Student: Which surface does this antibody Fv cover on its target, a HAD-IA family hydrolase from Morganellaceae?

Target: MKKNEYYVKLLGELSEKDILPGVKDFIIRANKLNIPCAVASASRNAPFILKKLNIDNYFNAIVDPALLSKGKPDPEIFLKAASSVDVLPQDAIGFEDAESGITALNRAGIFSVGVTADHSLLTGADLIISSFEEITPESVLKIKQ

Starting design: VH: EVQLVQSGPELKKPGASVKVSCKASGYNIEFIPMNWVRQAPGQGLEWMGWINAHLNKTTYADDFKGRFVFSLDTSVSTAYLQISSLKAEDTAVYYCERNIHRDNWGQGTLVTVSS VL: DIQVTQSPSSLSASVGDRVTITCITSTDISISLNWYQQKPGKVPKLLISGADYLEPGVPSRFSGSGSGTDFTLTISSLQPEDVATYYCLQYKTLPFTFGQGTKVEIK

This is the structural model for those sequences.
């Protein structure tokens, strides 16, 4: 079984009501399976947001934005996220809800999952889903294969 | 390695139907969209549409609504393009292509429609 | 639907010349534009993704630029093997749209 990296992008207002549906259950299950997870957010607020949402403990790494020289769509943030958990880009899976993030994943050579209710958007992603409720860590690994 | 292998050339008369196949290996066609692209002789590339079984969604470009139908048979990992009521102007090479960013193209299928 | 206007429709240049091809879109597509090369009798090949990202194995004389509505493919020093038709494609939203193509020939 290949090791895969999972990345969750957190945006918007800082409450549990504002997290993407199914994200918490997804990361909890990934942790039980010993699948390493990293956060690849350029926001200096990412550690605070994750703590406020009670999900910070499920991530093996959070990329330090102070160590970044370039922003999305440059692949740097995702390459650093993968390396922070000792995963090669080709063995990783990235999740994004923004076009620039999908582009960054593609440039990094990382399998890209676009999360959007409007399926005419994020068309550069390898896989498009409406919410994390549609997938489990196991199911997305099978799709990548 | 992702590979897309298309069916061989077709010679048809106007009014007939044709079904072009595109067999995929190296990924799961149920979850990842398949694009279809047309190129008439001496002409440019035209995006015909895409099919995504996971989303239960098929999108056709305006010029391809009606006589052009995309389908999948996941049991044999094959996408299909069916063209009904063939016209001379349907003479073209038809390509299948995985997702537009991964540069995985089928080899093309020439469909010739002549009286 | 997003319209894509590619120009010129054809050009002829000498080996070593700088060649420029443009695509203009009817709405802002950010950087969601690819450039393809198609040699006679061959399938298209992706050269540039996301407006300016040079795909692996593509010679460095090719470059892409632009964002929003105006995009350019440049060949800094045209070579004989660059004879082909070049296409841009917008993928910001469905339906996707190809430019009309630019046929490049050597004088």
């Amino acid at each position: 079984m290949k090791k895969n990296e999972y990345y969750v992008k957190l945006l918007g207002e800082l409450s549990e009501k504002d997290i993407l549906p199914g994200v918490k259950d997804f990361i909890i299950r990934a942790n039980k399976l010993n699948i390493p997870c990293a956060v690849a957010s350029a926001s200096r607020n990412a550690p605070f947001i994750l703590k406020k949402l009670n999900i910070d403990n499920y991530f093996n790494a959070i990329v330090d934005p102070a160590l970044l020289s370039k922003g999305k769509p440059d692949p740097e943030i995702f390459l650093k996220a993968a390396s922070s958990v000792d995963v090669l880009p080709q063995d990783a899976i990235g999740f994004e809800d923004a076009e620039s993030g999908i582009t960054a994943l593609n440039r990094a050579g990382i399998f890209s999952v676009g999360v959007t209710a409007d399926h005419s958007l994020l068309t550069g992603a390898d896989l498009i889903i409406s919410s994390f409720e549609e997938i489990t860590p196991e199911s997305v690994l099978k799709i990548k294969q | 390695e992702v590979q897309l292998v298309q069916s061989g050339p077709e010679l048809k008369k106007p009014g007939a139907s044709v079904k072009v196949s595109c067999k995929a290996s190296g990924y799961n066609i149920e979850f990842i969209p398949m694009n279809w692209v047309r190129q008439a002789p001496g002409q440019g590339l035209e995006w015909m549409g895409w099919i995504n079984a996971h989303l239960n969604k098929t999108t056709y470009a305006d010029d391809f609504k009606g006589r052009f139908v995309f389908s999948l048979d996941t049991s044999v990992s094959t996408a299909y393009l069916q063209i009904s009521s063939l016209k001379a102007e349907d003479t073209a090479v038809y390509y299948c292509e995985r997702n537009i960013h991964r540069d995985n193209w089928g080899q093309g299928t020439l469909v010739t429609v002549s009286s | 639907d997003i319209q894509v206007t590619q120009s010129p429709s054809s050009l002829s240049a000498s080996v070593g010349d700088r060649v420029t091809i443009t695509c203009i879109t009817s709405t802002d597509i950010s950087i969601s534009l690819n450039w393809y090369q198609q040699k006679p009798g061959k399938v298209p090949k992706l050269l540039i993704s996301g407006a300016d990202y040079l795909e692996p194995g593509v010679p460095s004389r090719f470059s892409g630029s632009g964002s929003g509505t105006d995009f350019t493919l440049t060949i800094s020093s045209l070579q004989p093997e660059d004879v082909a038709t070049y296409y841009c494609l917008q993928y910001k939203t469905l339906p996707f749209t190809f430019g009309q193509g630019t046929k490049v020939e050597i004088k």

Tutor: The heavy chain covers Asp126 and a hydrophobic patch around Phe111, Ile128 and Ile143. The light chain covers Glu99, Arg107 and the loop bearing Ser120 and Thr123. Numbering is sequential along each chain, and residues without a chain label are the target's. All structures and outcomes here are computed, not measured.

Student: Is the variant with heavy-chain R102G and light-chain K92R and T93G predicted to bind less or more avidly than the start?

Tutor: Less avidly, with no reliable pose. Heavy-chain Arg102 and light-chain Lys92 form salt bridges with Asp126 and Glu99, while light-chain Thr93 grazes Ser120 and Thr123. Glycine cannot keep the Asp126 bridge and may loosen both loops, but the causes are inseparable.

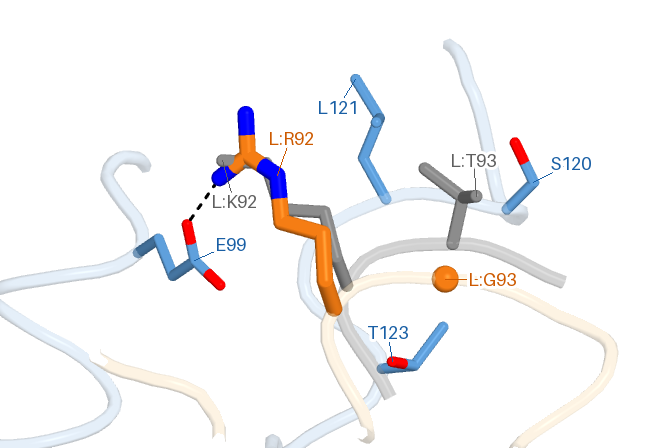
Light-chain K92R and T93G near Glu99, Ser120 and Thr123, with old side chains gray, new ones orange and target residues blue. These views use one predicted model apiece and draw its polar contacts as dashes; the discussion ignores those that don't recur across predictions.

Student: Does light-chain S32Q improve predicted binding?

Tutor: Yes, and it becomes the baseline. The serine's hydrogen bond to Glu99 gives way to a glutamine that only brushes Glu99 and Thr103. However, light-chain Tyr53 gains a hydrogen bond to the Arg107 backbone, so the benefit may be indirect.

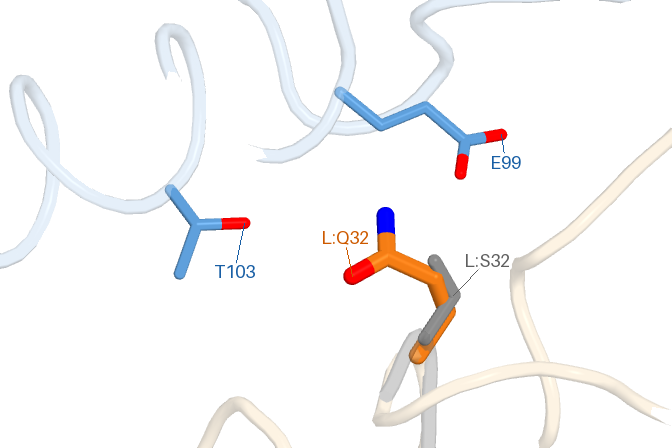
Light-chain S32Q beside Glu99 and Thr103.

Student: Tell me whether heavy-chain F31Y and L55T with light-chain Y53L gain or lose predicted affinity.

Tutor: They lose a great deal, and no dependable pose emerges. In the baseline, heavy-chain Phe31 touches Leu127 and Ile143, heavy-chain Leu55 touches His119 and Ile128, and light-chain Tyr53 holds Arg107. The shorter replacements may sacrifice packing, and leucine has no hydroxyl for hydrogen bonding.

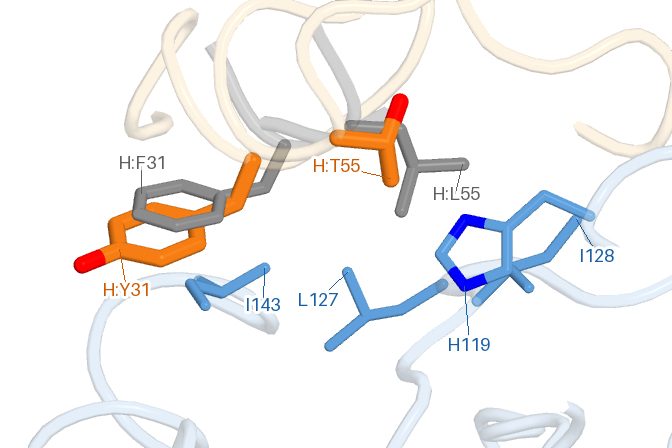
Heavy-chain F31Y and L55T with His119, Leu127, Ile128 and Ile143.

Student: With heavy-chain F31Y alone, is modelled binding less or more avid?

Tutor: About equally avid, so the baseline stays. The ring keeps Ile143 but leaves Leu127, and heavy-chain Asn99 loses a hydrogen bond to the Ala125 backbone. This tolerance suggests that the previous loss involves the other changes.

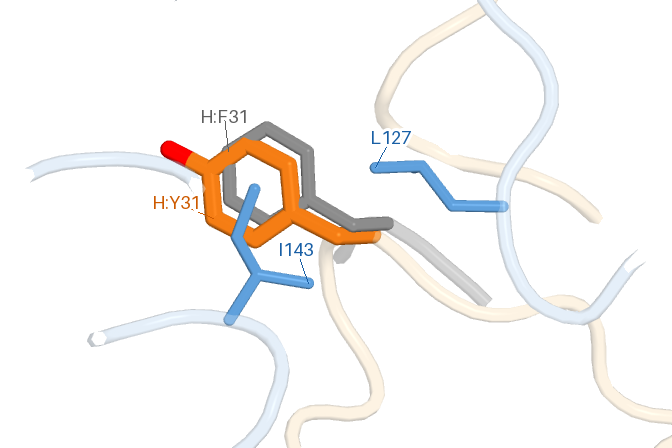
Heavy-chain F31Y beside Leu127 and Ile143.

Student: Does heavy-chain L55K improve computed binding?

Tutor: No, it makes it far worse, with no credible pose. The leucine in CDR-H2 rests against His119 and Ile128. Lysine probably trades that snug nonpolar contact for a charge that is costly to bury.

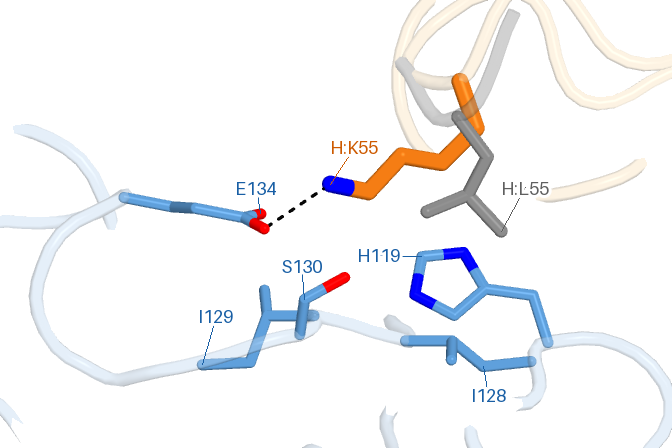
Heavy-chain L55K near His119, Ile128 and Glu134.

Student: Do heavy-chain N99Y and light-chain Q32T gain or lose expected affinity?

Tutor: They lose affinity, and the pose is uncertain. Heavy-chain Asn99 hydrogen-bonds to Asp126 and the Ala125 backbone, where a bulky ring may not fit. Light-chain Gln32 makes little contact, but its earlier benefit means either change could matter.

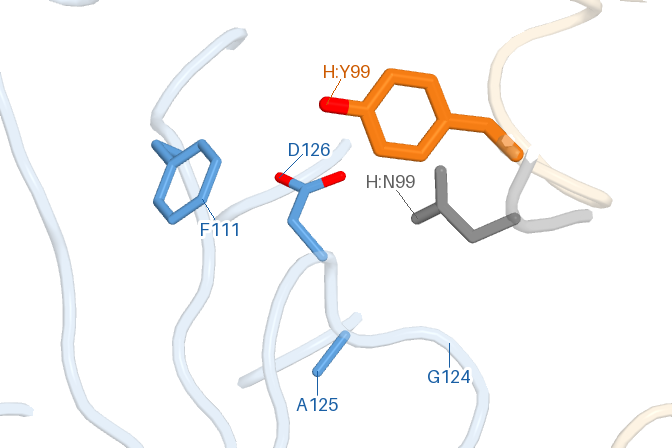
Heavy-chain N99Y near Gly124, Ala125 and Asp126.

Student: Is the variant with heavy-chain H54F and R102Y predicted to bind less or more avidly?

Tutor: More avidly, making it the new baseline. In CDR-H2, the histidine's hydrogen bond to Glu134 is replaced by phenylalanine packing against Leu127 and Ile129. In CDR-H3, the arginine's Asp126 salt bridge and Ile110 backbone bond go, but tyrosine both hydrogen-bonds to Asp126 and lies against it.

Elsewhere, light-chain Leu94 gains a backbone bond with Ser120, while heavy-chain His101 and light-chain Tyr53 lose bonds to the target backbone. Added packing plausibly outweighs the losses, though neither change is isolated.

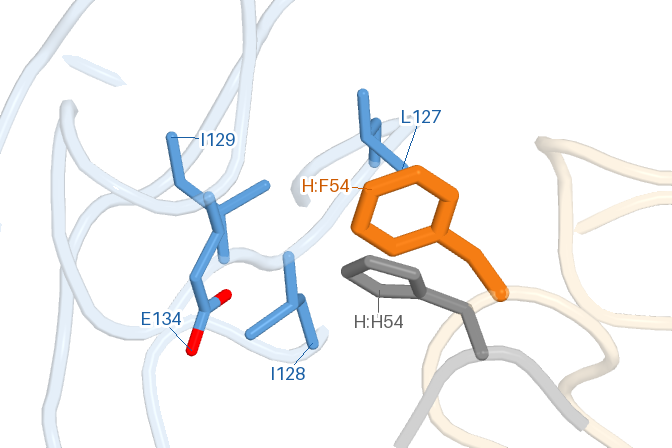
Heavy-chain H54F with Leu127, Ile129 and Glu134.

Student: Does light-chain L94F improve modelled binding?

Tutor: No, it worsens it. The leucine in CDR-L3 sits against Ser120, backbone bonded to backbone, whereas phenylalanine touches Thr123 instead. Light-chain Thr93 also loses its bond to the Ser120 backbone, and heavy-chain packing on Leu127 and Ile129 thins. Although light-chain Tyr53 regains its Arg107 bond, the larger ring seems to disturb the fit.

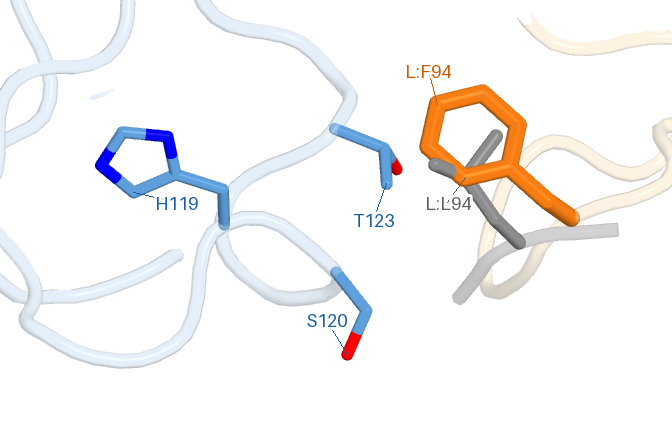
Light-chain L94F near His119, Ser120 and Thr123.

Student: Tell me whether light-chain I31D and F96T gain or lose computed affinity.

Tutor: They lose affinity. The isoleucine leans on Pro73, but aspartate finds no lasting partner, and threonine scarcely reaches Thr123, which the phenylalanine covers. Light-chain Gly50 and Asp52 also release Arg107. New contacts with His119 and Thr123 from other positions apparently cannot compensate.

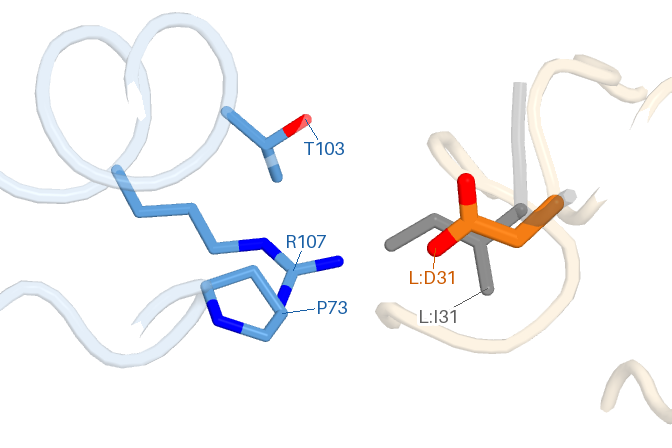
Light-chain I31D with Pro73, Thr103 and Arg107.

Student: With heavy-chain F31Y and H101T plus light-chain Q32Y, is predicted binding less or more avid?

Tutor: Much less avid, without a trustworthy pose. In the baseline, heavy-chain Phe31 touches Leu127, Lys142 and Ile143, heavy-chain His101 hydrogen-bonds to Asn106 and Asp126, and light-chain Gln32 rests on Glu99. Since heavy-chain F31Y is neutral on an earlier baseline, likelier causes are threonine's shorter reach or crowding at Glu99.

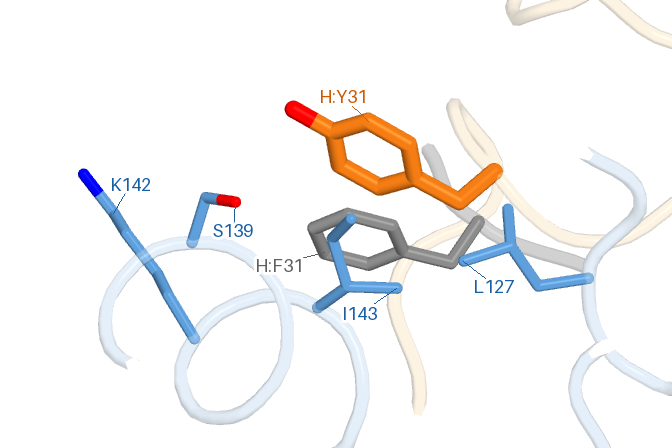
Heavy-chain F31Y near Leu127, Lys142 and Ile143.

Student: Does heavy-chain I32V improve expected binding?

Tutor: No, it is roughly neutral and is not kept. Isoleucine touches Phe111 and Asp126, while valine, one carbon smaller, retains only Phe111. That extra reach appears dispensable.

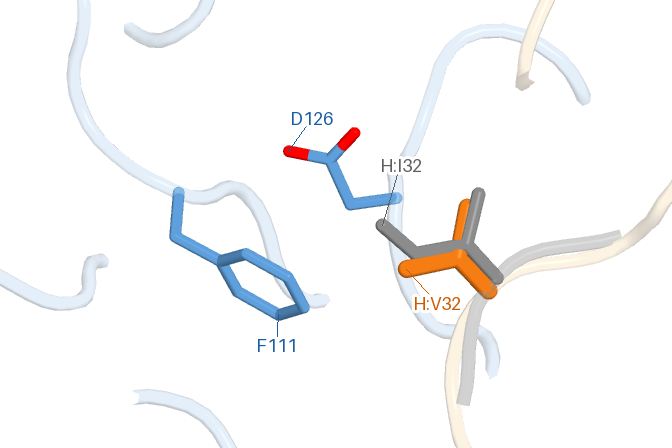
Heavy-chain I32V beside Phe111 and Asp126.

Student: Do heavy-chain F31S, I32V and I100G together gain or lose predicted affinity?

Tutor: They gain a great deal, and all three enter the baseline. Heavy-chain Ser31 touches Phe111 and Ile143, giving up the ring's contacts with Leu127 and Lys142, and heavy-chain Val32 keeps only Asp126. In CDR-H3, an isoleucine that skims Thr123 and Gly124 becomes a glycine without steady contact.

Nearby, heavy-chain Asn28 gains a hydrogen bond to the Ile143 backbone, heavy-chain Phe54 reaches Ile143, and heavy-chain Trp50 reaches Thr123, though CDR-H3 loses bonds to Ala125 and Asp126. Trimming bulk may let the loops settle closer. The valine alone is neutral, so the other changes or the combination probably matter.

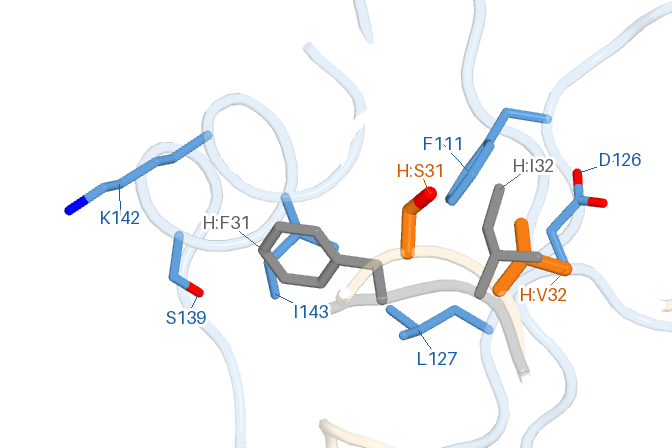
Heavy-chain F31S and I32V with Phe111, Asp126, Leu127 and Ile143.

Student: Is the variant with heavy-chain F54L and Y102P and light-chain Y91R modelled as less or more avid?

Tutor: Far less avid, with no convincing pose. Three rings go at once: heavy-chain Phe54 against Leu127, Ile129, Ile135 and Ile143, heavy-chain Tyr102 against Asp126, and light-chain Tyr91 against Gly124, its backbone bonded to Thr123. Leucine offers less surface, proline cannot donate a hydrogen bond, and arginine adds charge. Any could contribute.

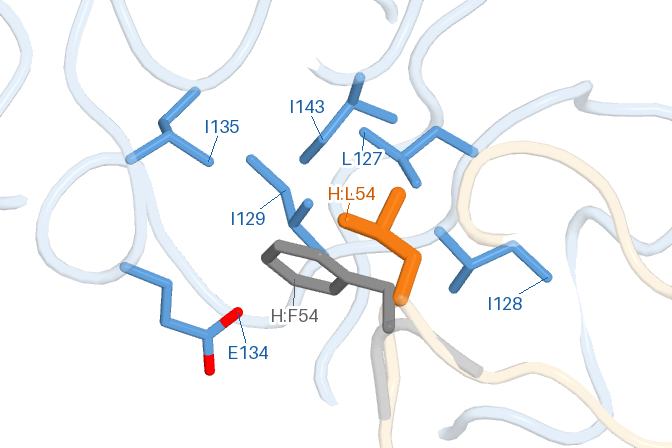
Heavy-chain F54L laid onto the baseline pose, near Leu127, Ile129, Ile135 and Ile143.

Student: Do heavy-chain F54M, L55Y and Y102S improve computed binding?

Tutor: No, they make it much worse, and the pose is unresolved. Flexible methionine may fill the phenylalanine's hydrophobic site poorly, tyrosine may crowd the leucine's place by His119 and Ile128, and serine may fall short of Asp126. Their effects cannot be separated.

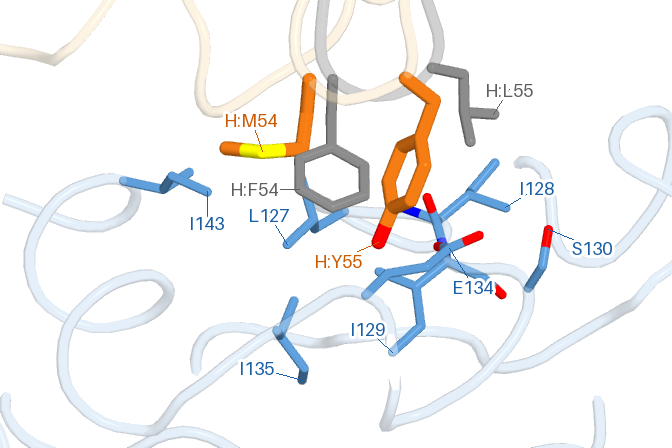
Heavy-chain F54M and L55Y laid onto the baseline pose, near Leu127, Ile128, Ile129 and Ile143.

Student: Tell me whether heavy-chain Y27S and N28R with light-chain S30Y gain or lose expected affinity.

Tutor: They lose affinity. Heavy-chain Arg28 still touches Ile143 but bonds to the backbone of Lys142 instead, bringing two positive charges together. Heavy-chain Ser27 grazes Gln145, where the tyrosine has no steady contact, and heavy-chain Ser31 leaves Phe111. Light-chain Tyr30 packs against Glu99 and Ser100, while the serine only brushes Glu99. Repulsion may outweigh that extra packing.

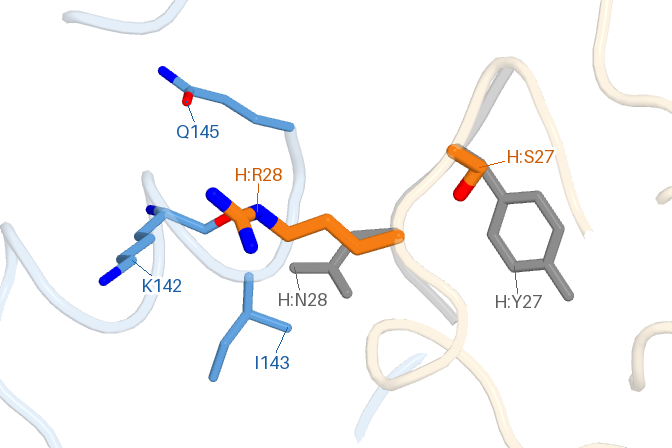
Heavy-chain Y27S and N28R with Lys142, Ile143 and Gln145.

Student: Which design is best overall?

Tutor: The one with light-chain S32Q and heavy-chain F31S, I32V, H54F, I100G and R102Y. It has a confidently modelled interface and is predicted to bind far better than the start.

Final design: VH: EVQLVQSGPELKKPGASVKVSCKASGYNIESVPMNWVRQAPGQGLEWMGWINAFLNKTTYADDFKGRFVFSLDTSVSTAYLQISSLKAEDTAVYYCERNGHYDNWGQGTLVTVSS VL: DIQVTQSPSSLSASVGDRVTITCITSTDISIQLNWYQQKPGKVPKLLISGADYLEPGVPSRFSGSGSGTDFTLTISSLQPEDVATYYCLQYKTLPFTFGQGTKVEIK

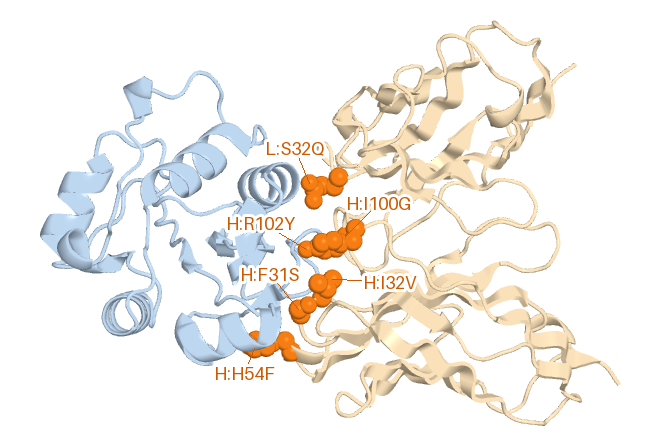
The whole final complex, target pale blue and binder pale orange, with side chains that differ from the start as orange spheres.

Student: What does this target want from a binder?

Tutor: The predictions favor hydrophobic cover from Leu127 to Ile143, supplied by heavy-chain Trp50, Phe54 and Leu55, with small residues at heavy-chain 31, 32 and 100. Hydrogen bonds come from heavy-chain Asn28, Asn99, His101 and Tyr102, to Ile143, Thr123, Asn106 and Asp126 respectively.

They favor light-chain Gln32 and Lys92 at Glu99, light-chain Asp52 and Tyr53 at Arg107, and light-chain Ile31 at Pro73. Light-chain Tyr91, Thr93, Leu94 and Phe96 hold the loop from Ser120 to Gly124 through packing and hydrogen bonds.

Single changes argue against lysine at heavy-chain 55 and phenylalanine at light-chain 94. Combined changes argue more tentatively against placing positive charge beside Lys142, losing the rings at heavy-chain 54 and 102, or making the contacts at Pro73 and Thr123 small and polar.